Designing a minibinder against a Nitrosopumilus output domain-containing protein

The target was a Nitrosopumilus output domain-containing protein from an uncultured archaeon, possibly a single domain of it.

Target sequence: MLPDINKVKKALVSLALEESLLEIGGSKLLHDVFRILYEKFQSYLPDCYDHPEYLRGVFSELDSGTADVFLESINEKLEEFAYQKPIGEFLLKISKIKCKVI

Starting binder sequence: NEDEEEREFLRYLIRERERLLRELERMRRRMRRSPSSPEDEELFRMVSSLYRRLKPRLRILRSLQ

In silico complex, binder last:
Amino acid sequence: MLPDINKVKKALVSLALEESLLEIGGSKLLHDVFRILYEKFQSYLPDCYDHPEYLRGVFSELDSGTADVFLESINEKLEEFAYQKPIGEFLLKISKIKCKVI
Amino acid sequence: NEDEEEREFLRYLIRERERLLRELERMRRRMRRSPSSPEDEELFRMVSSLYRRLKPRLRILRSLQ
């Protein structure tokens, strides 16, 4: 069975999010984020690819410095594929979402 | 307690990452047998990138147990 390119993009985004959270706050932070997504949106980390707005709940739970590092890390991990319109649009959307969180 | 919950979460995460790695290996093998369009080449690059990043991350996760 041949993979769907969108499923692969979804996995790339999910892995970038997971890697970033583990690097910033270890398994504790990653687990807290899983809990936020499940409790507020009945969703999981890969769903953020199709629903970048779910990350608003995540950014609002982080202090401003940590949220900046998180966004920066996500951009770095997806940089090689940012030329692809859906990935680039995802990165732009989460940047705007983070900027709106006070 | 919170420590036990974190250890259980880590075990879950390792298991999920091992499953993903096996799926990526399968995808990679299938795609090598049928090289073709520019779209397939792009997909192969993305799958290969995931595979390469996941292996060292999995080693790190296991070391935290």
């Amino acid at each position: 069975m041949l993979p769907d390119i969108n499923k692969v993009k979804k996995a790339l985004v999910s892995l970038a999010l997971e890697e970033s959270l583990l690097e910033i706050g270890g398994s504790k932070l990653l687990h807290d984020v899983f809990r936020i997504l499940y409790e507020k949106f009945q969703s999981y980390l890969p769903d953020c690819y199709d629903h970048p707005e779910y990350l608003r709940g995540v950014f609002s739970e982080l202090d401003s410095g940590t949220a900046d590092v998180f966004l920066e890390s996500i951009n770095e991990k997806l940089e090689e594929f940012a030329y692809q319109k859906p990935i680039g649009e995802f990165l732009l959307k989460i940047s705007k979402i983070k900027c709106k969180v006070i | 307690n919170e420590d036990e919950e974190e250890r259980e979460f880590l075990r879950y995460l390792i298991r999920e990452r091992e499953r993903l790695l096996r799926e990526l290996e399968r995808m990679r093998r299938r795609m090598r047998r049928s090289p073709s369009s520019p779209e397939d080449e792009e997909l192969f690059r993305m799958v290969s990138s995931l595979y390469r990043r996941l292996k060292p991350r999995l080693r790190i996760l296991r070391s935290l147990q």

Every structure and binding outcome here was computed, and none was measured.

The first step changed binder leucine 13 to valine and leucine 50 to tyrosine. Leu13, on the first helix, grazed target Glu18 and Leu30, while Leu50, on the second, rested against target Ala11, Leu12 and Leu15. The pair was predicted to be neutral, so the parent sequence stayed. Val13 skimmed only Glu18, and Tyr50 traded Ala11 for Phe81. The binder shifted and its Arg53 lost a salt bridge to target Glu19, suggesting that fitting the ring took some rearrangement.

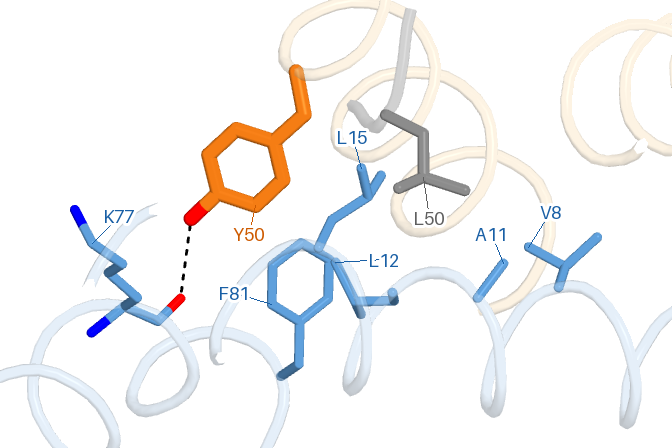
Leucine 50 to tyrosine near target Ala11, Leu12, Leu15 and Phe81, with the old side chain gray, the new one orange and target residues blue. Throughout, dashed lines are the polar contacts of just the one model drawn; a bond that most other predictions lack is treated as absent in the text.

Next came methionine 46 to leucine, on the binder's second helix, where the methionine lay against target Ile5, Val8, Lys9, Phe81 and Gln84. This swap was predicted to be neutral and was not kept. Leu46 gave up Val8 and Gln84 but reached Leu12, so a branched hydrophobic side chain apparently served about as well.

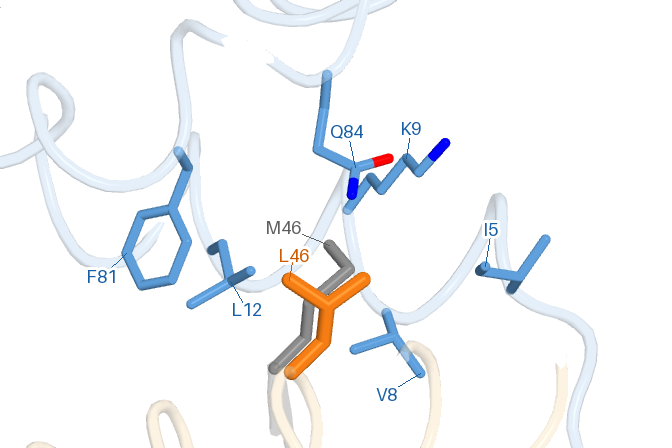
Methionine 46 to leucine among target Ile5, Val8, Lys9, Leu12 and Phe81.

Binder serine 49 to leucine was then paired with arginine 53 to tyrosine. Ser49 had hydrogen-bonded to target Glu80 and touched Phe81; Arg53 had bridged to target Glu19 and bonded to the backbone of Lys77. The prediction was deleterious, and both were dropped. Leu49 kept only Phe81, and Tyr53 merely brushed Lys77. Losing the polar links probably hurt, though the cost could not be assigned to either swap.

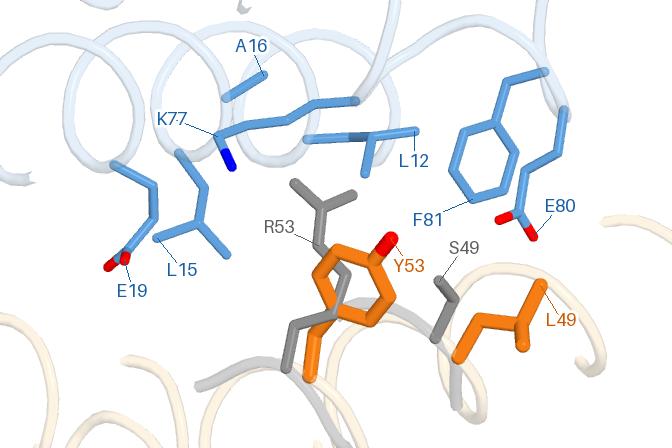
Arginine 53 to tyrosine and serine 49 to leucine beside target Glu19, Lys77, Glu80 and Phe81.

On the binder's first helix, glutamate 6 to glutamine altered a residue in faint contact with target Ser27 and Lys28. Its predicted effect was neutral, leaving the parent sequence as it was. Gln6 settled against Lys28, and the negative charge seemed dispensable in this background.

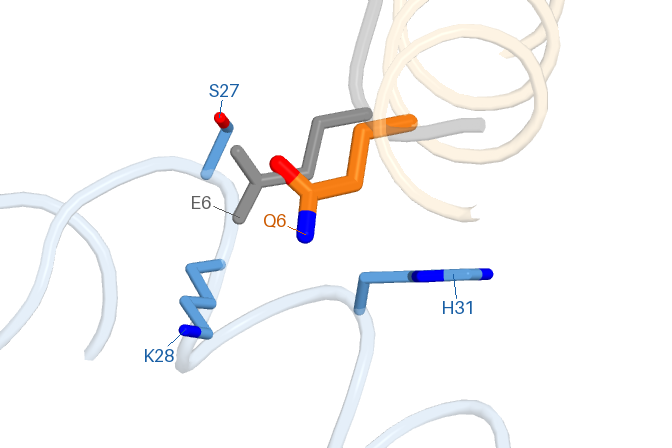
Glutamate 6 to glutamine near target Ser27, Lys28 and His31.

The fifth step combined binder arginine 17 to lysine with serine 34 to methionine. Arg17 formed a salt bridge with target Glu18, whereas Ser34, in the loop between the helices, had no lasting target contact. Together they were predicted to be strongly beneficial, and both entered the parent sequence. Lys17 kept the same bridge and Met34 stayed clear of the target. The contacts did not explain the gain, and neither swap could be credited alone.

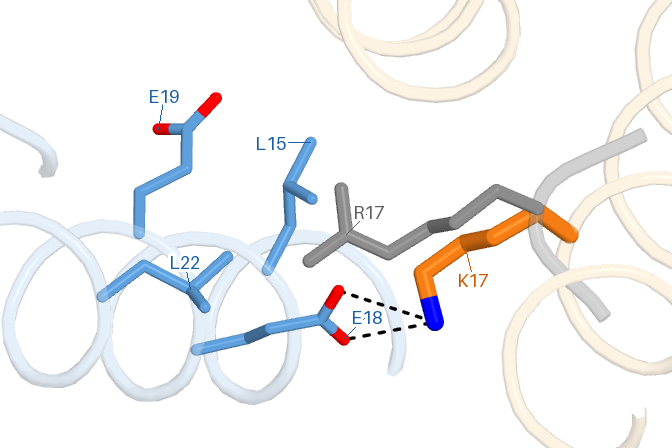
Arginine 17 to lysine beside target Leu15 and Glu18.

From this parent, binder glutamate 42 to asparagine accompanied leucine 50 to tryptophan. Glu42 hydrogen-bonded to target Tyr83 and Gln84, and Leu50 still sat on target Ala11, Leu12 and Leu15. The combination was predicted to be strongly deleterious and was discarded. Asn42 only grazed Tyr83, and Trp50 lost Ala11. The shorter asparagine may have fallen short of its partners, the indole may have crowded the interface, or both.

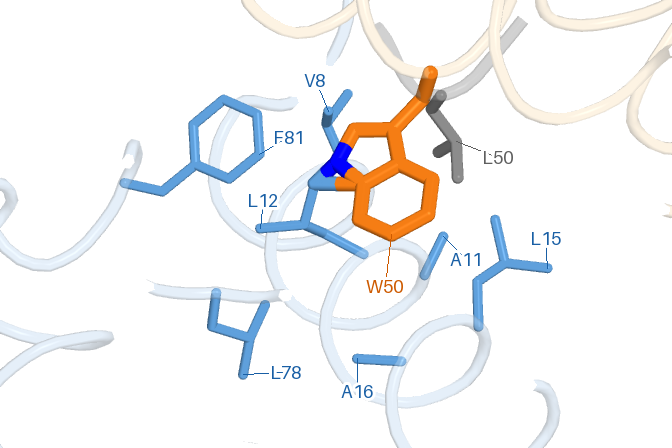
Leucine 50 to tryptophan near target Ala11, Leu12 and Leu15.

Another step joined leucine 50 to tryptophan with leucine 54 to tyrosine. Binder Leu54 lay a turn beyond Leu50 and its hydrophobic patch, just reaching target Leu15. Here the prediction was strongly deleterious, and the parent sequence stood. The binder could not be placed reliably, so no new contacts could be read. Two large neighboring rings plausibly kept the helix from seating.

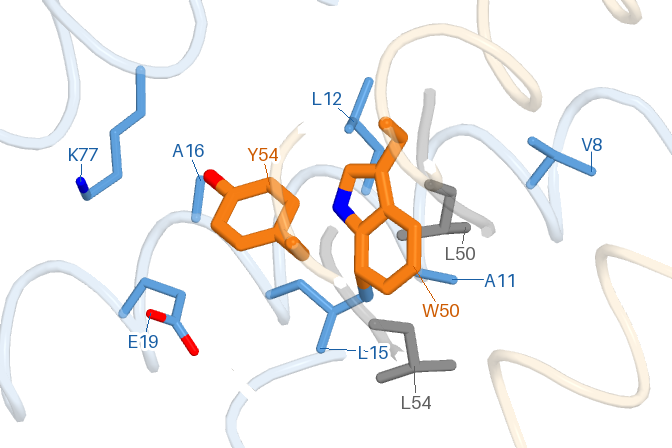
Leucine 50 to tryptophan and leucine 54 to tyrosine, with target Ala11, Leu12 and Leu15.

Binder glutamate 6 to methionine and arginine 53 to isoleucine followed. In this parent Glu6 hydrogen-bonded to target His31, and Arg53 held target Glu19 and the Lys77 backbone. These swaps were predicted to be deleterious and were not retained. Met6 lay against Ser27 and His31, while Ile53 only skimmed Leu12, Leu15 and Glu19. Both tested replacements of Arg53 had now removed its polar links and fared worse, suggesting that the links mattered, although each had a companion swap.

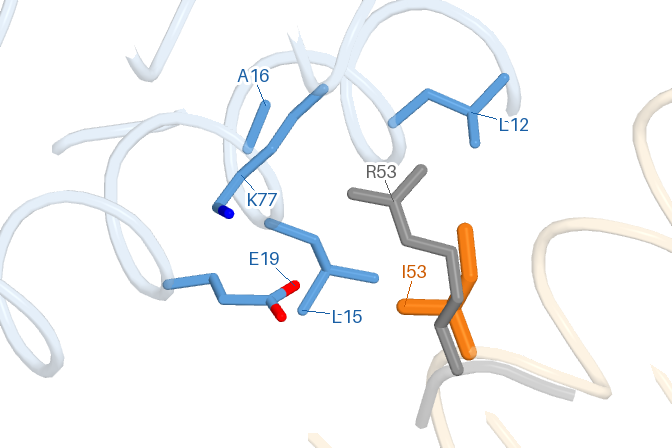
Arginine 53 to isoleucine near target Leu15, Glu19 and Lys77.

The ninth step took binder lysine 17 to histidine and methionine 46 to leucine. Lys17 paired with target Glu18, and Met46 contacted target Val8, Lys9, Leu12 and Phe81. A strongly deleterious effect was predicted, so neither was kept. His17 made a hydrogen bond in place of the salt bridge, while Leu46 remained well packed. Because Leu46 alone had been neutral in the earlier parent, the shorter, largely uncharged histidine was the likelier cause.

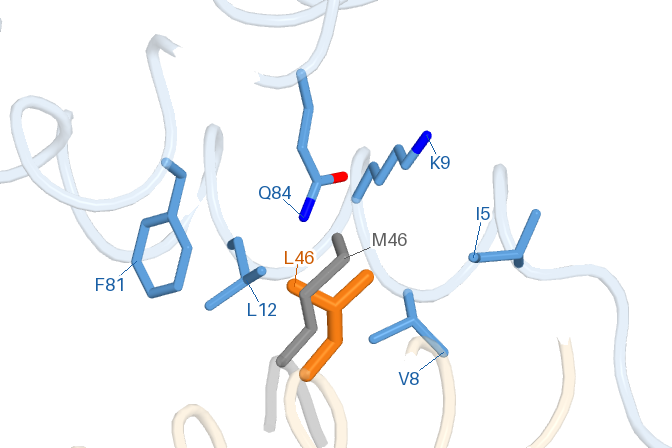
Methionine 46 to leucine among target Ile5, Lys9, Leu12, Phe81 and Gln84.

Binder lysine 17 to arginine was then tried with arginine 30 to asparagine. Lys17 bridged to target Glu18, and Arg30, late in the first helix, leaned on target Met1. The pair was predicted to be deleterious and was set aside. Arg17 preserved the bridge, but Asn30 lost touch with the target. This fitted a preference for lysine at 17, though the lost contact or asparagine's poor helix propensity could also have been responsible.

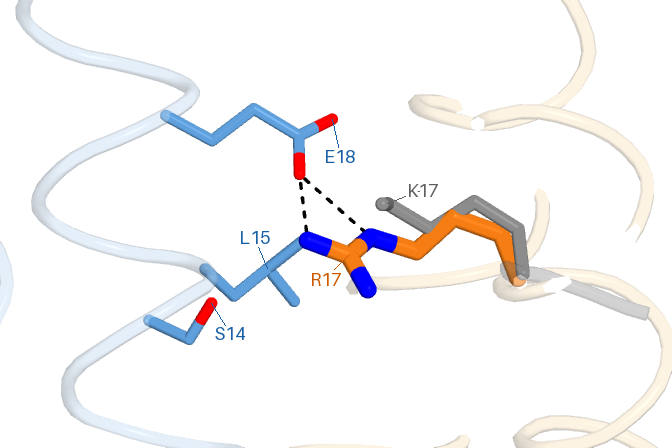
Lysine 17 to arginine beside target Ser14, Leu15 and Glu18.

Phenylalanine 9 to methionine changed a residue on the binder's first helix that sat against target Leu30, His31 and Phe34. The swap was predicted to be beneficial and joined the parent sequence. Met9 kept those partners and added Ser27, while binder Glu5 came against His31 and Leu13 against Glu18. The flexible side chain probably fitted this surface better than a rigid ring, even though binder Glu16 now lay near the like charge of target Glu18.

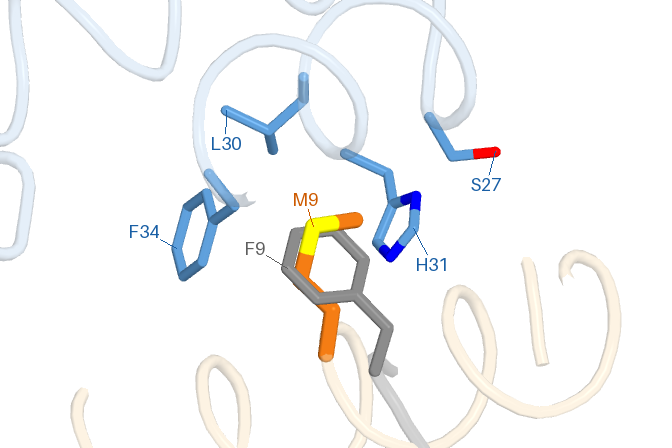
Phenylalanine 9 to methionine against target Ser27, Leu30, His31 and Phe34.

The next swaps were binder methionine 27 to phenylalanine and arginine 30 to glutamate. Met27 touched target Pro3 and Val8, and Arg30 now only brushed target Leu2. They came out as neutral in the prediction and were not carried forward. Phe27 exchanged Val8 for Leu2, and Glu30 made no persistent contact. Arg30 thus looked dispensable here, lending some support to lysine's role at 17.

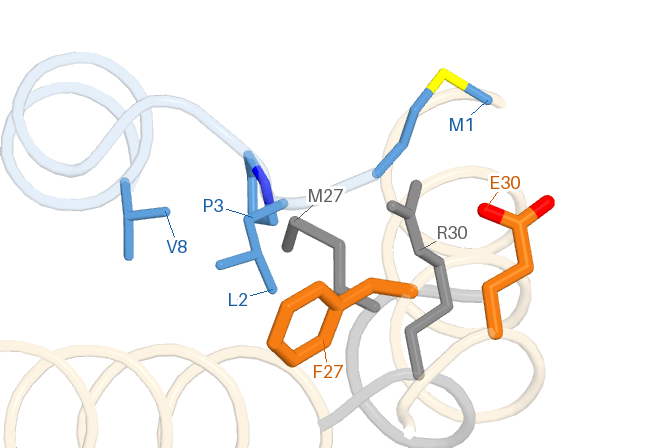
Methionine 27 to phenylalanine and arginine 30 to glutamate near target Met1, Leu2, Pro3 and Val8.

Leucine 43 to alanine shortened a side chain on the binder's second helix that contacted target Leu2, Ile5 and Val8. This was predicted to be neutral, and the parent sequence kept its leucine. Ala43 touched only Ile5, while binder Glu23 gained a salt bridge to target Lys7. The extra bulk apparently contributed little, or its loss was offset.

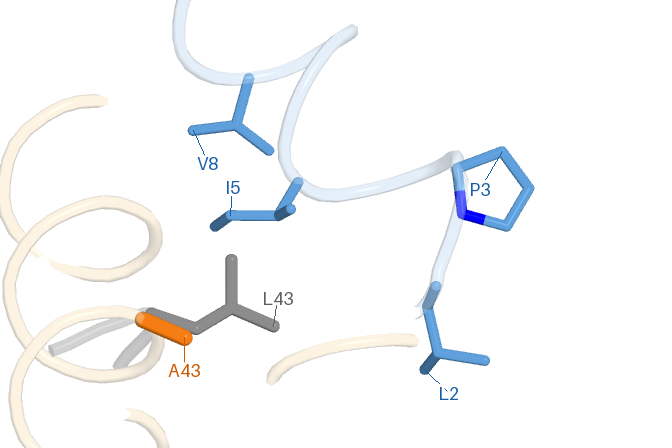
Leucine 43 to alanine beside target Leu2, Ile5 and Val8.

The fourteenth step coupled leucine 43 to alanine with arginine 57 to glutamine. Binder Leu43 had the same partners as before, and Arg57, farther along the helix, lay across target Leu15, Glu19 and Leu22 without a salt bridge. The predicted effect was beneficial, and both swaps were adopted. Ala43 again touched Ile5, while Gln57 rested on Leu15 and hydrogen-bonded to Glu18. Since Ala43 alone had been neutral, the gain pointed to glutamine, at least alongside alanine. Its amide may have suited this spot better than an unpaired charge.

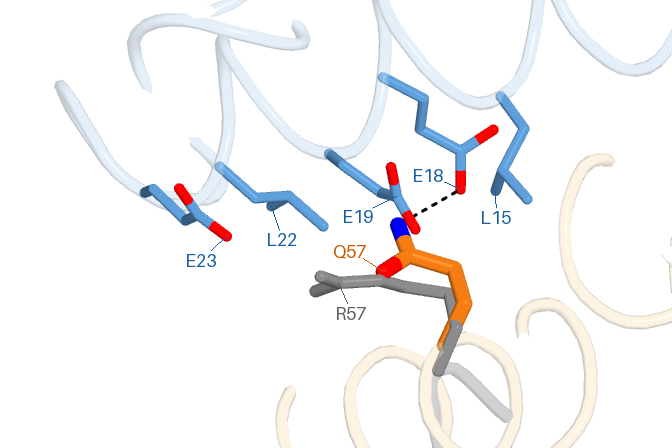
Arginine 57 to glutamine near target Leu15, Glu18, Glu19 and Leu22.

Binder leucine 20 to serine came with leucine 54 to methionine. Leu20 grazed target Ala11, and Leu54 now sat against target Leu15. The pair was predicted to be neutral and was passed over. Ser20 lost contact and Met54 only skimmed Leu15, suggesting that neither leucine was critical.

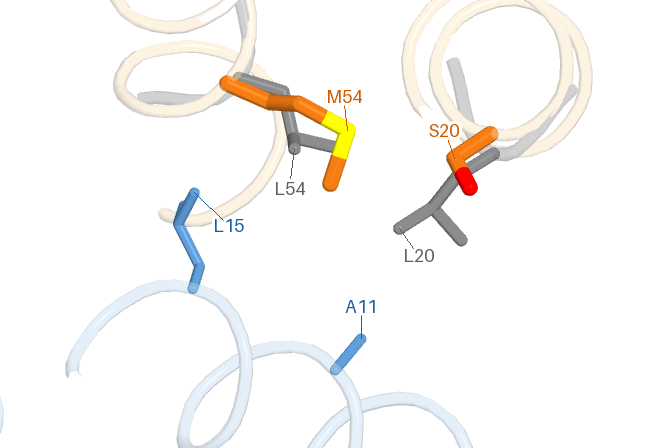
Leucine 54 to methionine and leucine 20 to serine near target Ala11 and Leu15.

Binder methionine 31 to leucine was then combined with methionine 46 to leucine. Met31 touched target Pro3, and Met46 spanned target Ile5, Lys9, Leu12, Phe81 and Gln84. With a neutral prediction, the parent sequence was unchanged. Leu31 lost Pro3, and Leu46 retained Ile5, Lys9 and Phe81, again implying that either hydrophobic side chain could fill position 46.

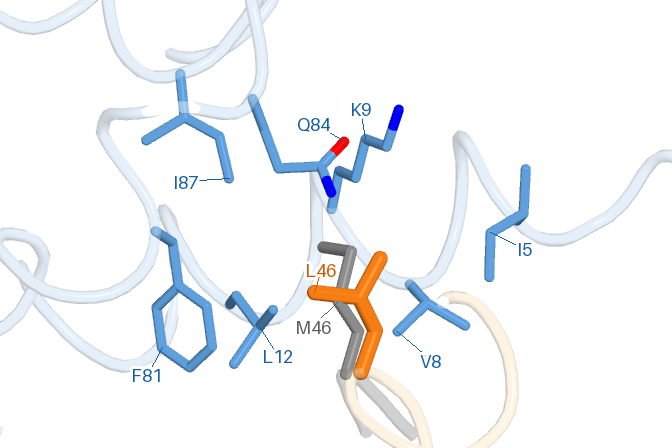
Methionine 46 to leucine among target Ile5, Lys9, Phe81 and Gln84.

Another pairing took binder methionine 31 to tyrosine and leucine 50 to valine, at residues contacting target Pro3 and the Ala11, Leu12 and Leu15 patch, respectively. These were predicted to be neutral and were left out. Tyr31 added Leu2, while Val50 kept only Leu12. A smaller side chain at 50 seemed tolerable, although the tyrosine could have masked a loss.

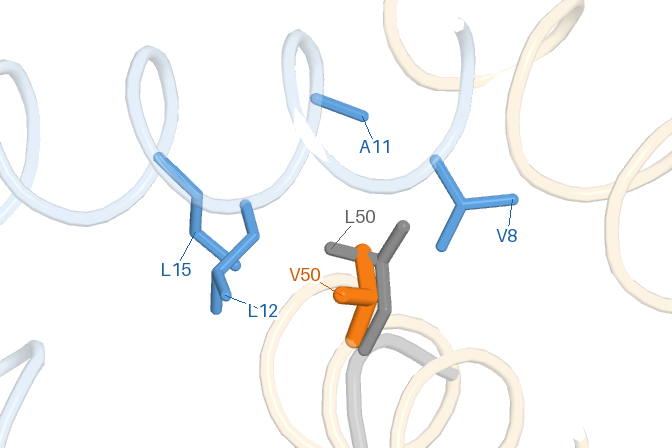
Leucine 50 to valine beside target Ala11, Leu12 and Leu15.

The best design overall came from step fourteen and carried Met9, Lys17, Met34, Ala43 and Gln57. It was predicted to be a large improvement on the start, with a confidently modelled interface.

Final binder sequence: NEDEEEREMLRYLIREKERLLRELERMRRRMRRMPSSPEDEEAFRMVSSLYRRLKPQLRILRSLQ

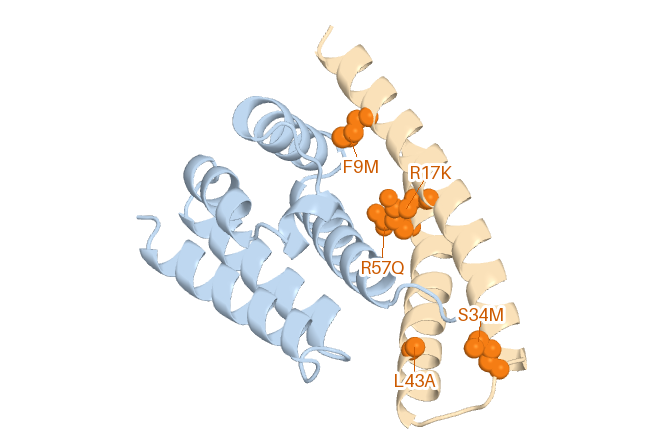
The final complex, with the target pale blue, the binder pale orange and side chains that differ from the start as orange spheres.

For this target, the predictions favored a hydrophobic helical face bordered by polar links. Binder position 46 took methionine or leucine against target Ile5, Lys9 and Phe81, and Leu50 covered target Ala11, Leu12 and Leu15, while alanine sufficed at 43. On the other helix, methionine was favored over phenylalanine at 9, against target Leu30, His31 and Phe34. Target Glu18 was best met by binder Lys17 and Gln57, though lysine's contribution was never isolated, nor was that of the loop's Met34. The predictions also favored keeping binder Arg53 for target Glu19 and Lys77, Ser49 for Glu80, and Glu42 for Tyr83 and Gln84. On the evidence of paired swaps, they argued against tryptophan at 50, histidine at 17, and tyrosine or isoleucine at 53.